Interviewer: The target is a beta-hydroxyacyl-ACP dehydratase from Streptomyces.

Target sequence: MSPACTPVAGRIEHGTAPDGTARVSMTVGPGEPVFPGHYPGFPIFPGVCVIEFLHRGALAAAPEPDHTWVLSGIESARFTNPVFPGDTLTADLTWRRDGADGRCSASVTGPRGGVARIALRFEDEGAR

Starting minibinder: NIEFLERDQDGNVTRLRIDSIEMTVLAQVQFRYEGKRYLYAYAEDADGRIWVIMAEIDPNDPKKATAVDVQV

Computed backbone of the complex, before any changes:
């Protein structure tokens, strides 16, 4: 049996930071399918999985919620601390629009401080 | 239906082809799950479209894989 469409098994929780900024969070469970192989004896949540968490979170927080937004770029990704089983990741999301394009900047934190700063570009493909 | 075209010195896939479309891998993990090996990747084609790929790596040919799921 294959893993699901994505290796990220955690549930994404949606919220708002005290200053009104959109916020998403996810607890990285020890049962994530990537951990046995990444890395044996030293499990670290892969950067691509943090990107997937943010991709999903950004879509949930996108402007024009009845529109289809499509990821069109990973403009930057900087990782500063590893993510381990049991960590809860929190990302504060800032969307900016420029016509048919949008950009979502994310500041990701975990229990030991900053995890990543990632910027994603999206295209608005119109109402569903 | 997937061919791995290039790998870096650490074994990460850097370029791949799905059918006739070549793309550059932007981020990936290779992992084992229930006895099989998988690639999960974000990739960009020549038109700038982003693909999200889950692929089962061929156990007999490390240059080949079968798509489990592909989103464009």
């Amino acid at each position: 049996m294959s893993p699901a469409c994505t290796p990220v098994a955690g549930r994404i929780e949606h919220g708002t930071a005290p200053d009104g900024t959109a916020r998403v969070s996810m607890t990285v469970g020890p049962g994530e399918p990537v951990f046995p192989g990444h890395y044996p004896g030293f499990p670290i949540f892969p950067g691509v999985c943090v990107i997937e968490f943010l991709h999903r979170g950004a879509l949930a927080a996108a402007p024009e919620p009845d529109h289809t937004w499509v990821l069109s770029g990973i403009e930057s990704a900087r990782f500063t601390n590893p993510v381990f089983p049991g960590d809860t990741l929190t990302a504060d999301l800032t969307w900016r629009r420029d016509g048919a394009d949008g950009r979502c900047s994310a500041s990701v934190t975990g229990p030991r401080g900053g995890v990543a700063r990632i910027a994603l570009r999206f295209e608005d493909e119109g109402a569903r | 239906n997937i061919e791995f075209l290039e790998r870096d010195q650490d074994g990460n896939v850097t370029r791949l082809r799905i059918d006739s479309i070549e793309m550059t891998v932007l981020a990936q993990v290779q992992f084992r799950y229930e006895g099989k090996r998988y690639l999960y990747a974000y990739a960009e084609d020549a038109d700038g479209r982003i693909w999200v790929i889950m692929a089962e790596i061929d156990p007999n040919d490390p240059k080949k894989a079968t798509a489990v799921d592909v989103q464009v």

All structures and binding effects here are computed predictions rather than measurements.

Imagine the binder with only D69V changed. How does its affinity compare?

Designer: It is predicted to be far lower. Binder Asp69 rests against target Cys5, and with valine there is no reliable placement on the target. That contact alone doesn't explain so large a loss. The start remains the working design.

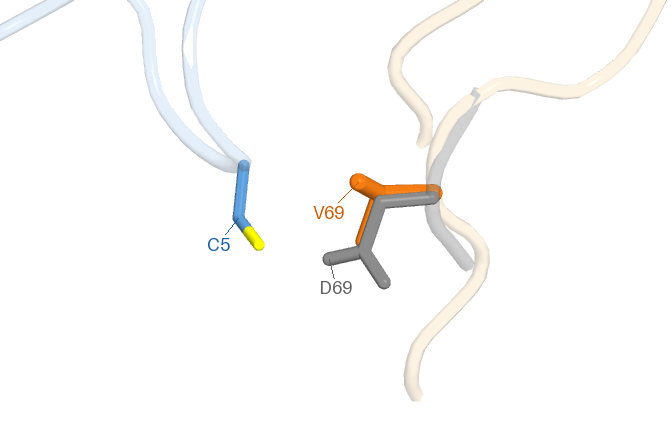
D69V beside target Cys5, with the old side chain gray, the new one orange and target residues blue. The close-ups each come from a single predicted structure, whose polar contacts are dashed; the text goes by what most predictions agree on, which may be fewer bonds.

Interviewer: Would Y42K strengthen the grip?

Designer: No, the predicted grip weakens sharply. Tyr42, on the binder's fourth strand, lies against target Val48, Ile51, Leu71 and Ile74 and hydrogen-bonds to Glu52 and His55. Lysine leaves the binding mode uncertain, probably because a slender, charged chain cannot cover that largely hydrophobic patch.

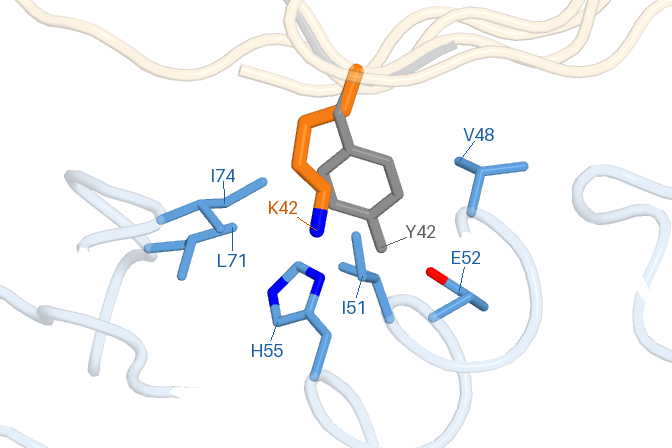
Y42K among target Val48, Ile51, Glu52, His55, Leu71 and Ile74.

Interviewer: Does Y33I with M54I retain, exceed or fall short of the working design's binding?

Designer: It falls far short in the prediction. Binder Tyr33 touches target Ser2, Pro3 and Pro33, while binder Met54 meets target Pro3, Thr6 and Pro7. Of those partners the isoleucines keep only Pro33, and both shift to target Cys5. Neither mutation can be blamed alone.

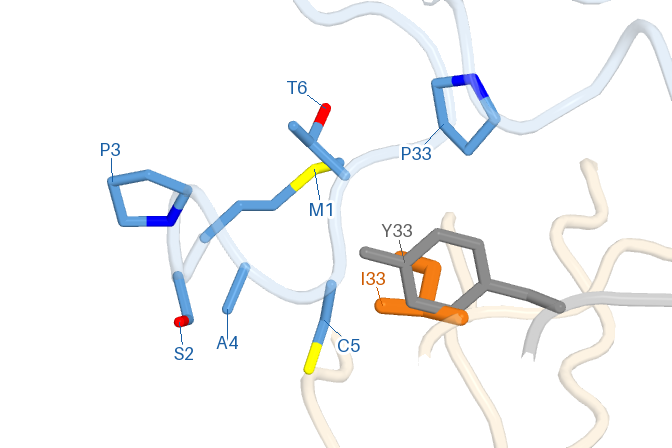
Y33I near target Ser2, Pro3, Cys5 and Pro33.

Interviewer: Is Y40M favourable or unfavourable?

Designer: Unfavourable, as modelled. Tyr40, on the binder's fourth strand, covers target Thr6, Pro7 and Val48 and hydrogen-bonds to Glu52. Methionine reaches only Pro7 and Glu52, suggesting that a flexible chain fills this space less well than a ring.

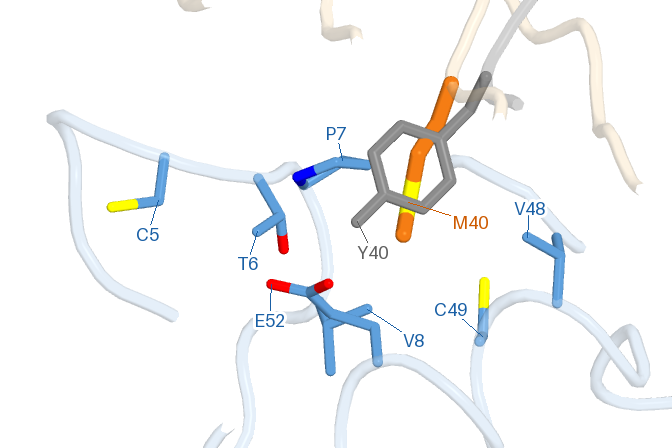
Y40M with target Thr6, Pro7, Val48 and Glu52.

Interviewer: Does Y40F weaken the interaction?

Designer: No, the predicted interaction tightens. Phenylalanine gives up the hydrogen bond to target Glu52 but still sits against target Thr6, Pro7, Val48 and Glu52. Perhaps burying the hydroxyl costs more than its bond repays. Y40F joins the working design.

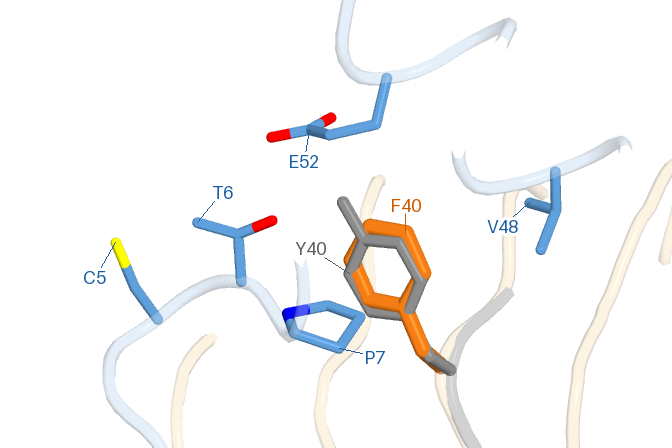
Y40F with target Thr6, Pro7, Val48 and Glu52.

Interviewer: What affinity change is expected for F40N?

Designer: A large predicted decrease, with no dependable bound arrangement. Asparagine is small and polar, so it probably cannot replace the ring against target Pro7 and Val48.

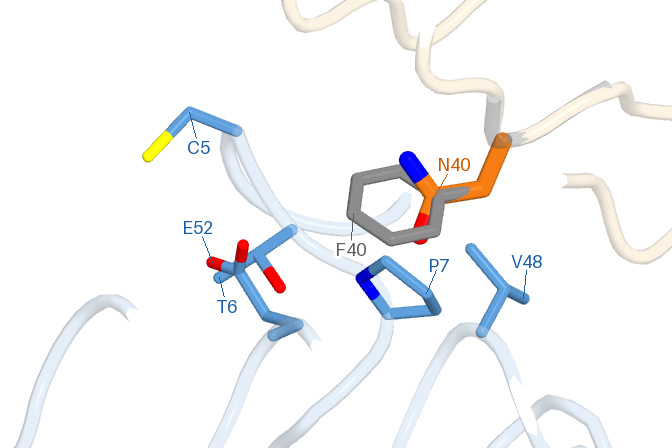
F40N facing target Thr6, Pro7, Val48 and Glu52.

Interviewer: Suppose the only mutation is I50A. How does affinity compare?

Designer: The computed affinity is much lower. Ile50, on the binder's fifth strand, lies along target strand residues Leu71, Ser72 and Gly73. Alanine removes most of that hydrophobic bulk, which may be why no convincing complex emerges.

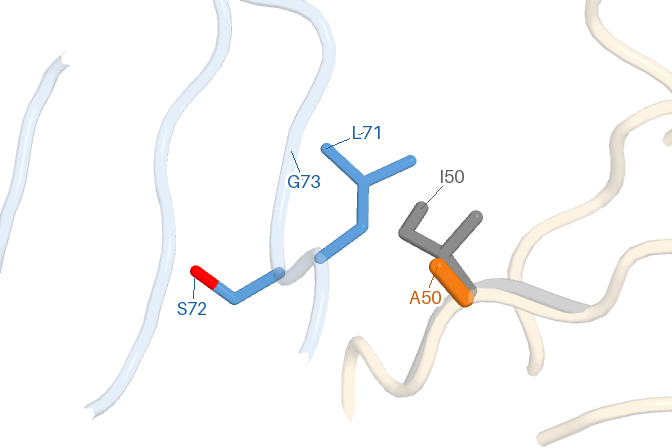
I50A alongside target Leu71, Ser72 and Gly73.

Interviewer: Would E34V together with F40L strengthen the grip?

Designer: No, the modelled grip is far weaker, and the binder's position becomes uncertain. Valine cannot make the hydrogen bond from binder loop residue Glu34 to the backbone of target Met1, and leucine offers no ring to target Pro7 and Val48. Either loss could matter.

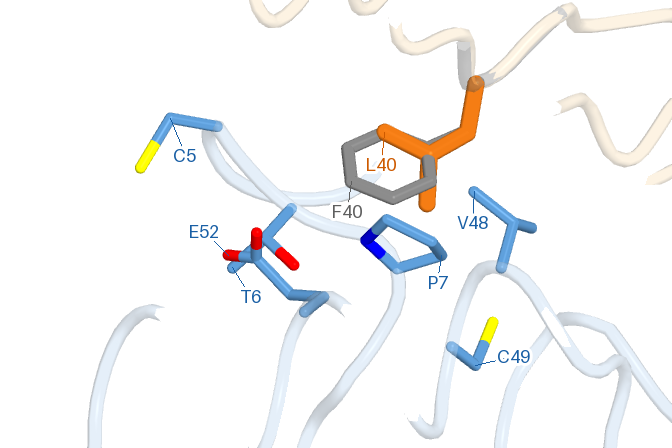
F40L near target Thr6, Pro7, Val48 and Glu52.

Interviewer: Does F40V retain the working design's binding?

Designer: It is predicted to fall far short, without a trustworthy fit. Valine is hydrophobic, but probably too short to span target Thr6, Pro7, Val48 and Glu52 as phenylalanine does.

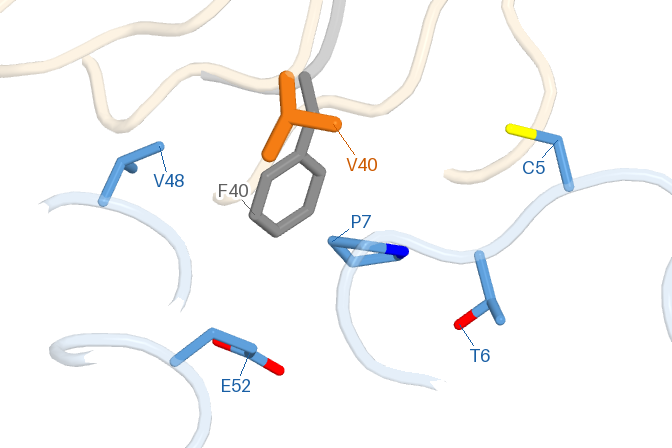
F40V with target Thr6, Pro7, Val48 and Glu52.

Interviewer: Is Y38T favourable or unfavourable?

Designer: Neither; the prediction looks neutral. Binder Tyr38 touches target Ser2 and Pro3, whereas threonine has no lasting partner. Binder Met54 gains contact with target Cys5, and binder Asp69 hydrogen-bonds to that residue's backbone, possibly compensating. The working design keeps Tyr38.

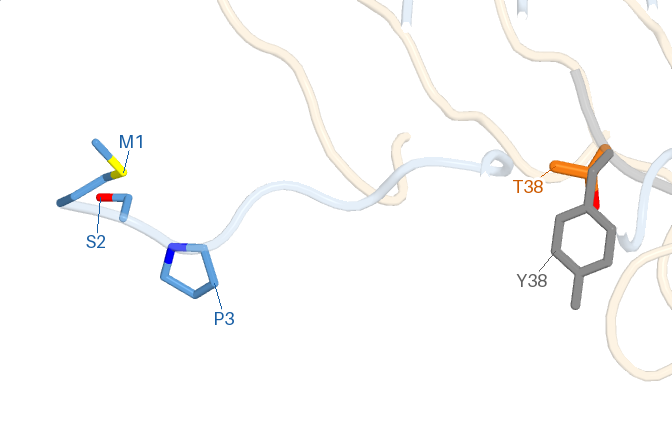
Y38T beside target Met1, Ser2 and Pro3.

Interviewer: Do A27G and I50S together weaken the interaction?

Designer: Yes, severely in the prediction, which settles on no clear complex. Glycine removes the methyl group that binder Ala27 sets against target Val48, while serine puts a small polar group opposite target Leu71, Ser72 and Gly73. Their effects can't be separated here.

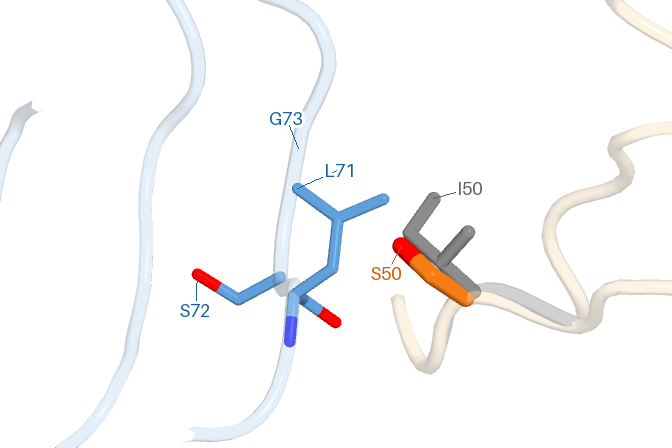
I50S alongside target Leu71, Ser72 and Gly73.

Interviewer: What affinity change is expected from R32I with M54L?

Designer: A predicted increase. Binder position 32 only grazes target Pro33, as either arginine or isoleucine. Binder Leu54 gives up methionine's contacts with target Pro3, Thr6 and Pro7 and just brushes Cys5. The contacts don't explain the gain, but both mutations enter the working design.

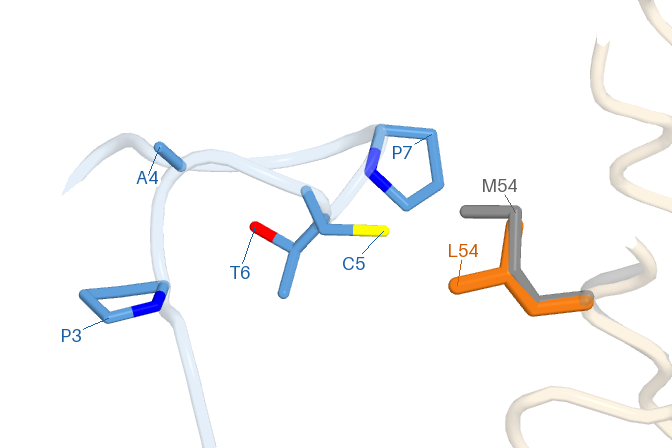
M54L near target Pro3, Cys5, Thr6 and Pro7.

Interviewer: Picture that design with Y33V and I50S. How does its affinity compare?

Designer: It is computed to be far lower, with no reliable docking. In the working design, binder Tyr33 hydrogen-bonds to the backbone of target Ala4 and touches Cys5 and Pro33, while binder Ile50 meets the target strand. Shrinking both plausibly loosens two separate footholds.

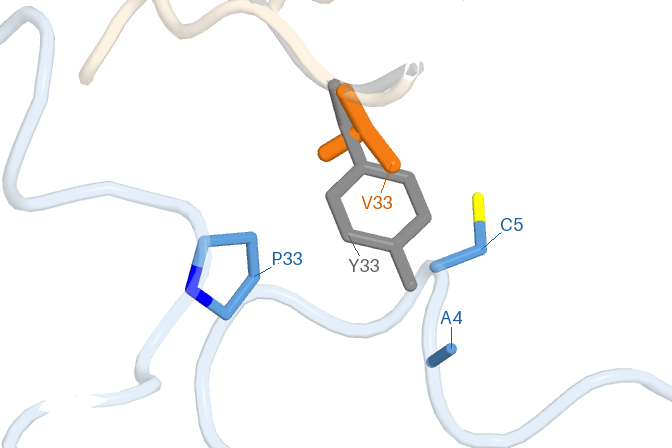
Y33V with target Ala4, Cys5 and Pro33.

Interviewer: Would L54M strengthen the grip?

Designer: No, predicted binding stays roughly where it is, although methionine regains target Pro3, Thr6 and Pro7. That suggests the earlier gain owes more to R32I than to M54L. The working design keeps Leu54.

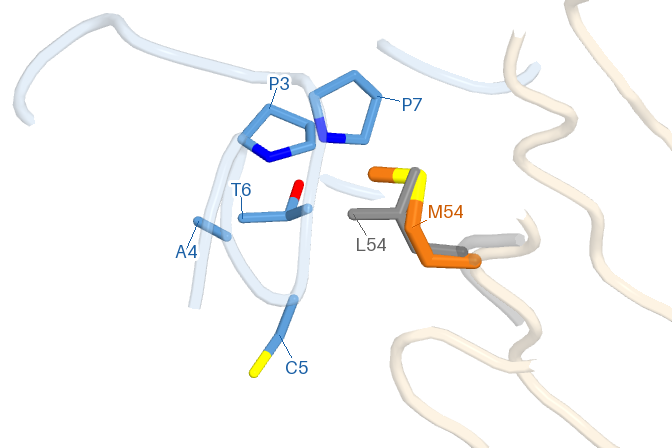
L54M near target Pro3, Cys5, Thr6 and Pro7.

Interviewer: Does F31R with Y33K match, exceed or fall short of the working design?

Designer: Its modelled binding falls far short. Binder Arg31 still meets target Pro7, Pro33 and Val34, as phenylalanine does, but binder Lys33 loses tyrosine's hold on the target. Charge against a nonpolar patch, the lost contacts, or both may be responsible.

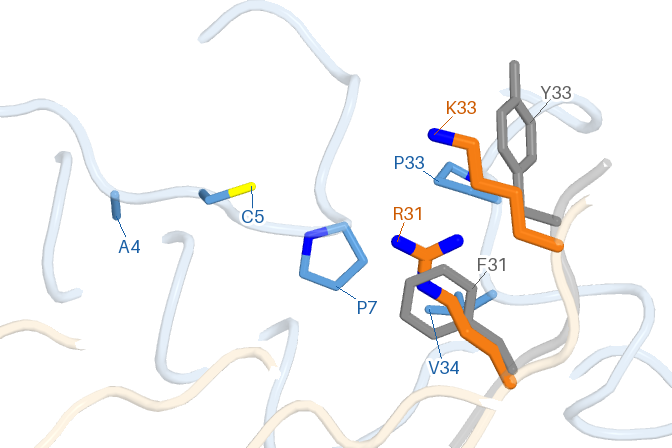
F31R and Y33K with target Ala4, Cys5, Pro7, Pro33 and Val34.

Interviewer: Is F40A favourable or unfavourable?

Designer: Strongly unfavourable, by prediction. Alanine keeps target Pro7 but loses Val48 and Glu52, and binder Tyr42 loses its hydrogen bond to target His55. New hydrogen bonds elsewhere apparently cannot make up for the missing ring.

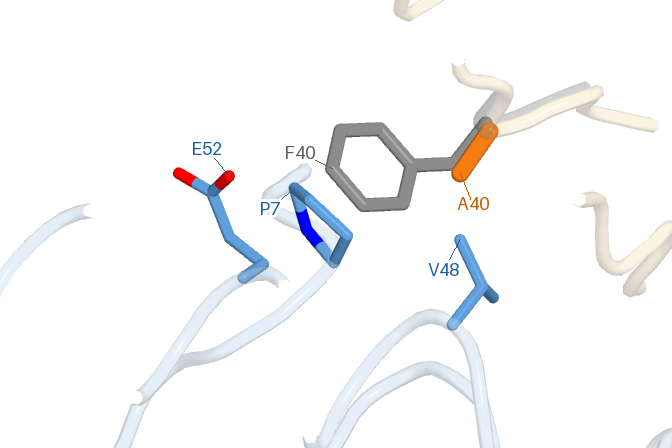
F40A facing target Pro7, Val48 and Glu52.

Interviewer: Does F40S weaken the interaction?

Designer: Yes, the computed interaction is far weaker. Serine likewise reaches only target Pro7. With no other contacts changing, the gap beside target Val48 and Glu52 is the likely cause.

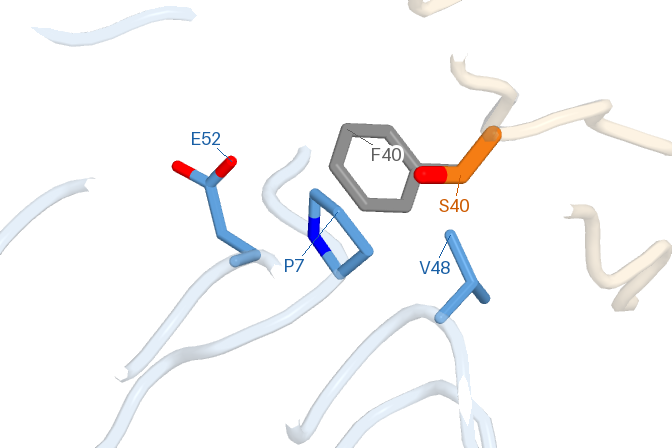
F40S facing target Pro7, Val48 and Glu52.

Interviewer: What affinity change is expected for F31T?

Designer: A predicted decrease. Phe31, on the binder's third strand, covers target Pro7, Pro33 and Val34. Threonine hydrogen-bonds to the backbone of target Val34 and Gly37 but leaves both prolines, whose contact with the ring seems worth more.

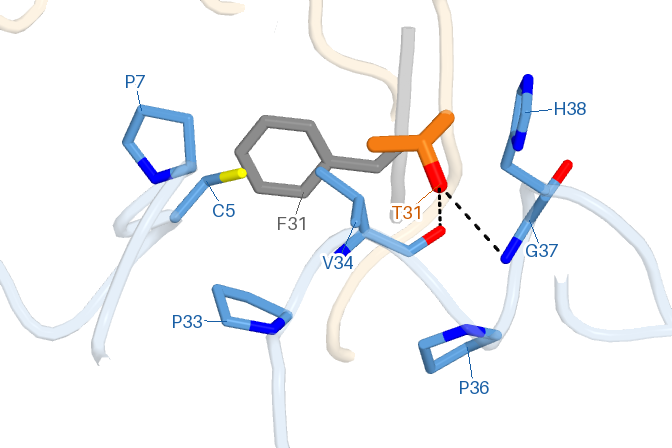
F31T among target Pro7, Pro33, Val34 and Gly37.

Interviewer: Imagine changing only V52R. How does affinity compare?

Designer: It is predicted to be higher. Val52, on the binder's fifth strand, scarcely reaches target Glu52 and His55. The longer arginine forms a salt bridge with that glutamate, apparently outweighing the like charge of nearby target Arg56. Binder Tyr33 and Glu34 also gain hydrogen bonds to the target's Pro3 backbone and Ser2, respectively. V52R joins the working design.

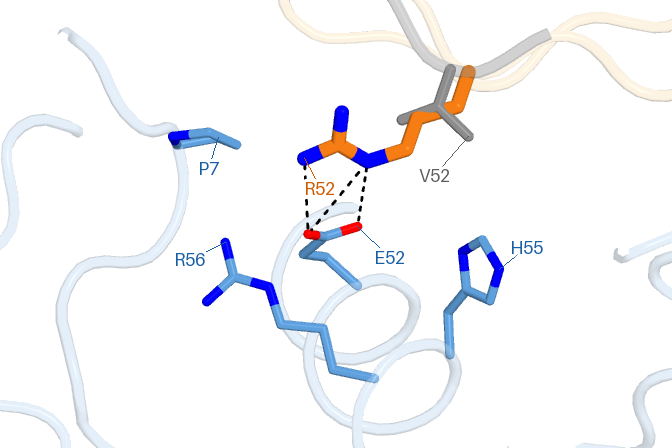
V52R with target Glu52, His55 and Arg56.

Interviewer: Which design is best overall?

Designer: The one carrying R32I, Y40F, V52R and M54L, predicted to bind far better than the start: NIEFLERDQDGNVTRLRIDSIEMTVLAQVQFIYEGKRYLFAYAEDADGRIWRILAEIDPNDPKKATAVDVQV

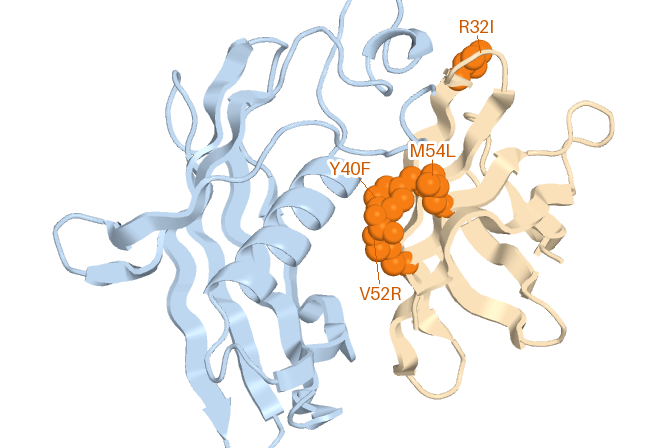
The final complex, with the target pale blue, the binder pale orange and side chains that differ from the start as orange spheres.

Interviewer: What does this target want from a binder?

Designer: The predictions favor strands that present large hydrophobic side chains. On the binder, that means Phe40 against target Pro7 and Val48, Phe31 against target Pro7, Pro33 and Val34, and Ile50 along the target strand. Binder Tyr42 combines a ring with hydrogen bonds to target Glu52 and His55, and binder Arg52 supplies a long, positive partner for that glutamate.

They also favor keeping binder Asp69 and probably Ile32, for unclear reasons, while support for Ala27 and Tyr33 comes only from paired mutations. Binder position 38 tolerates threonine, and 54 takes leucine or methionine. They disfavor lysine at 42, shrinking 31 or 50, and, most consistently, giving up the aromatic ring at 40.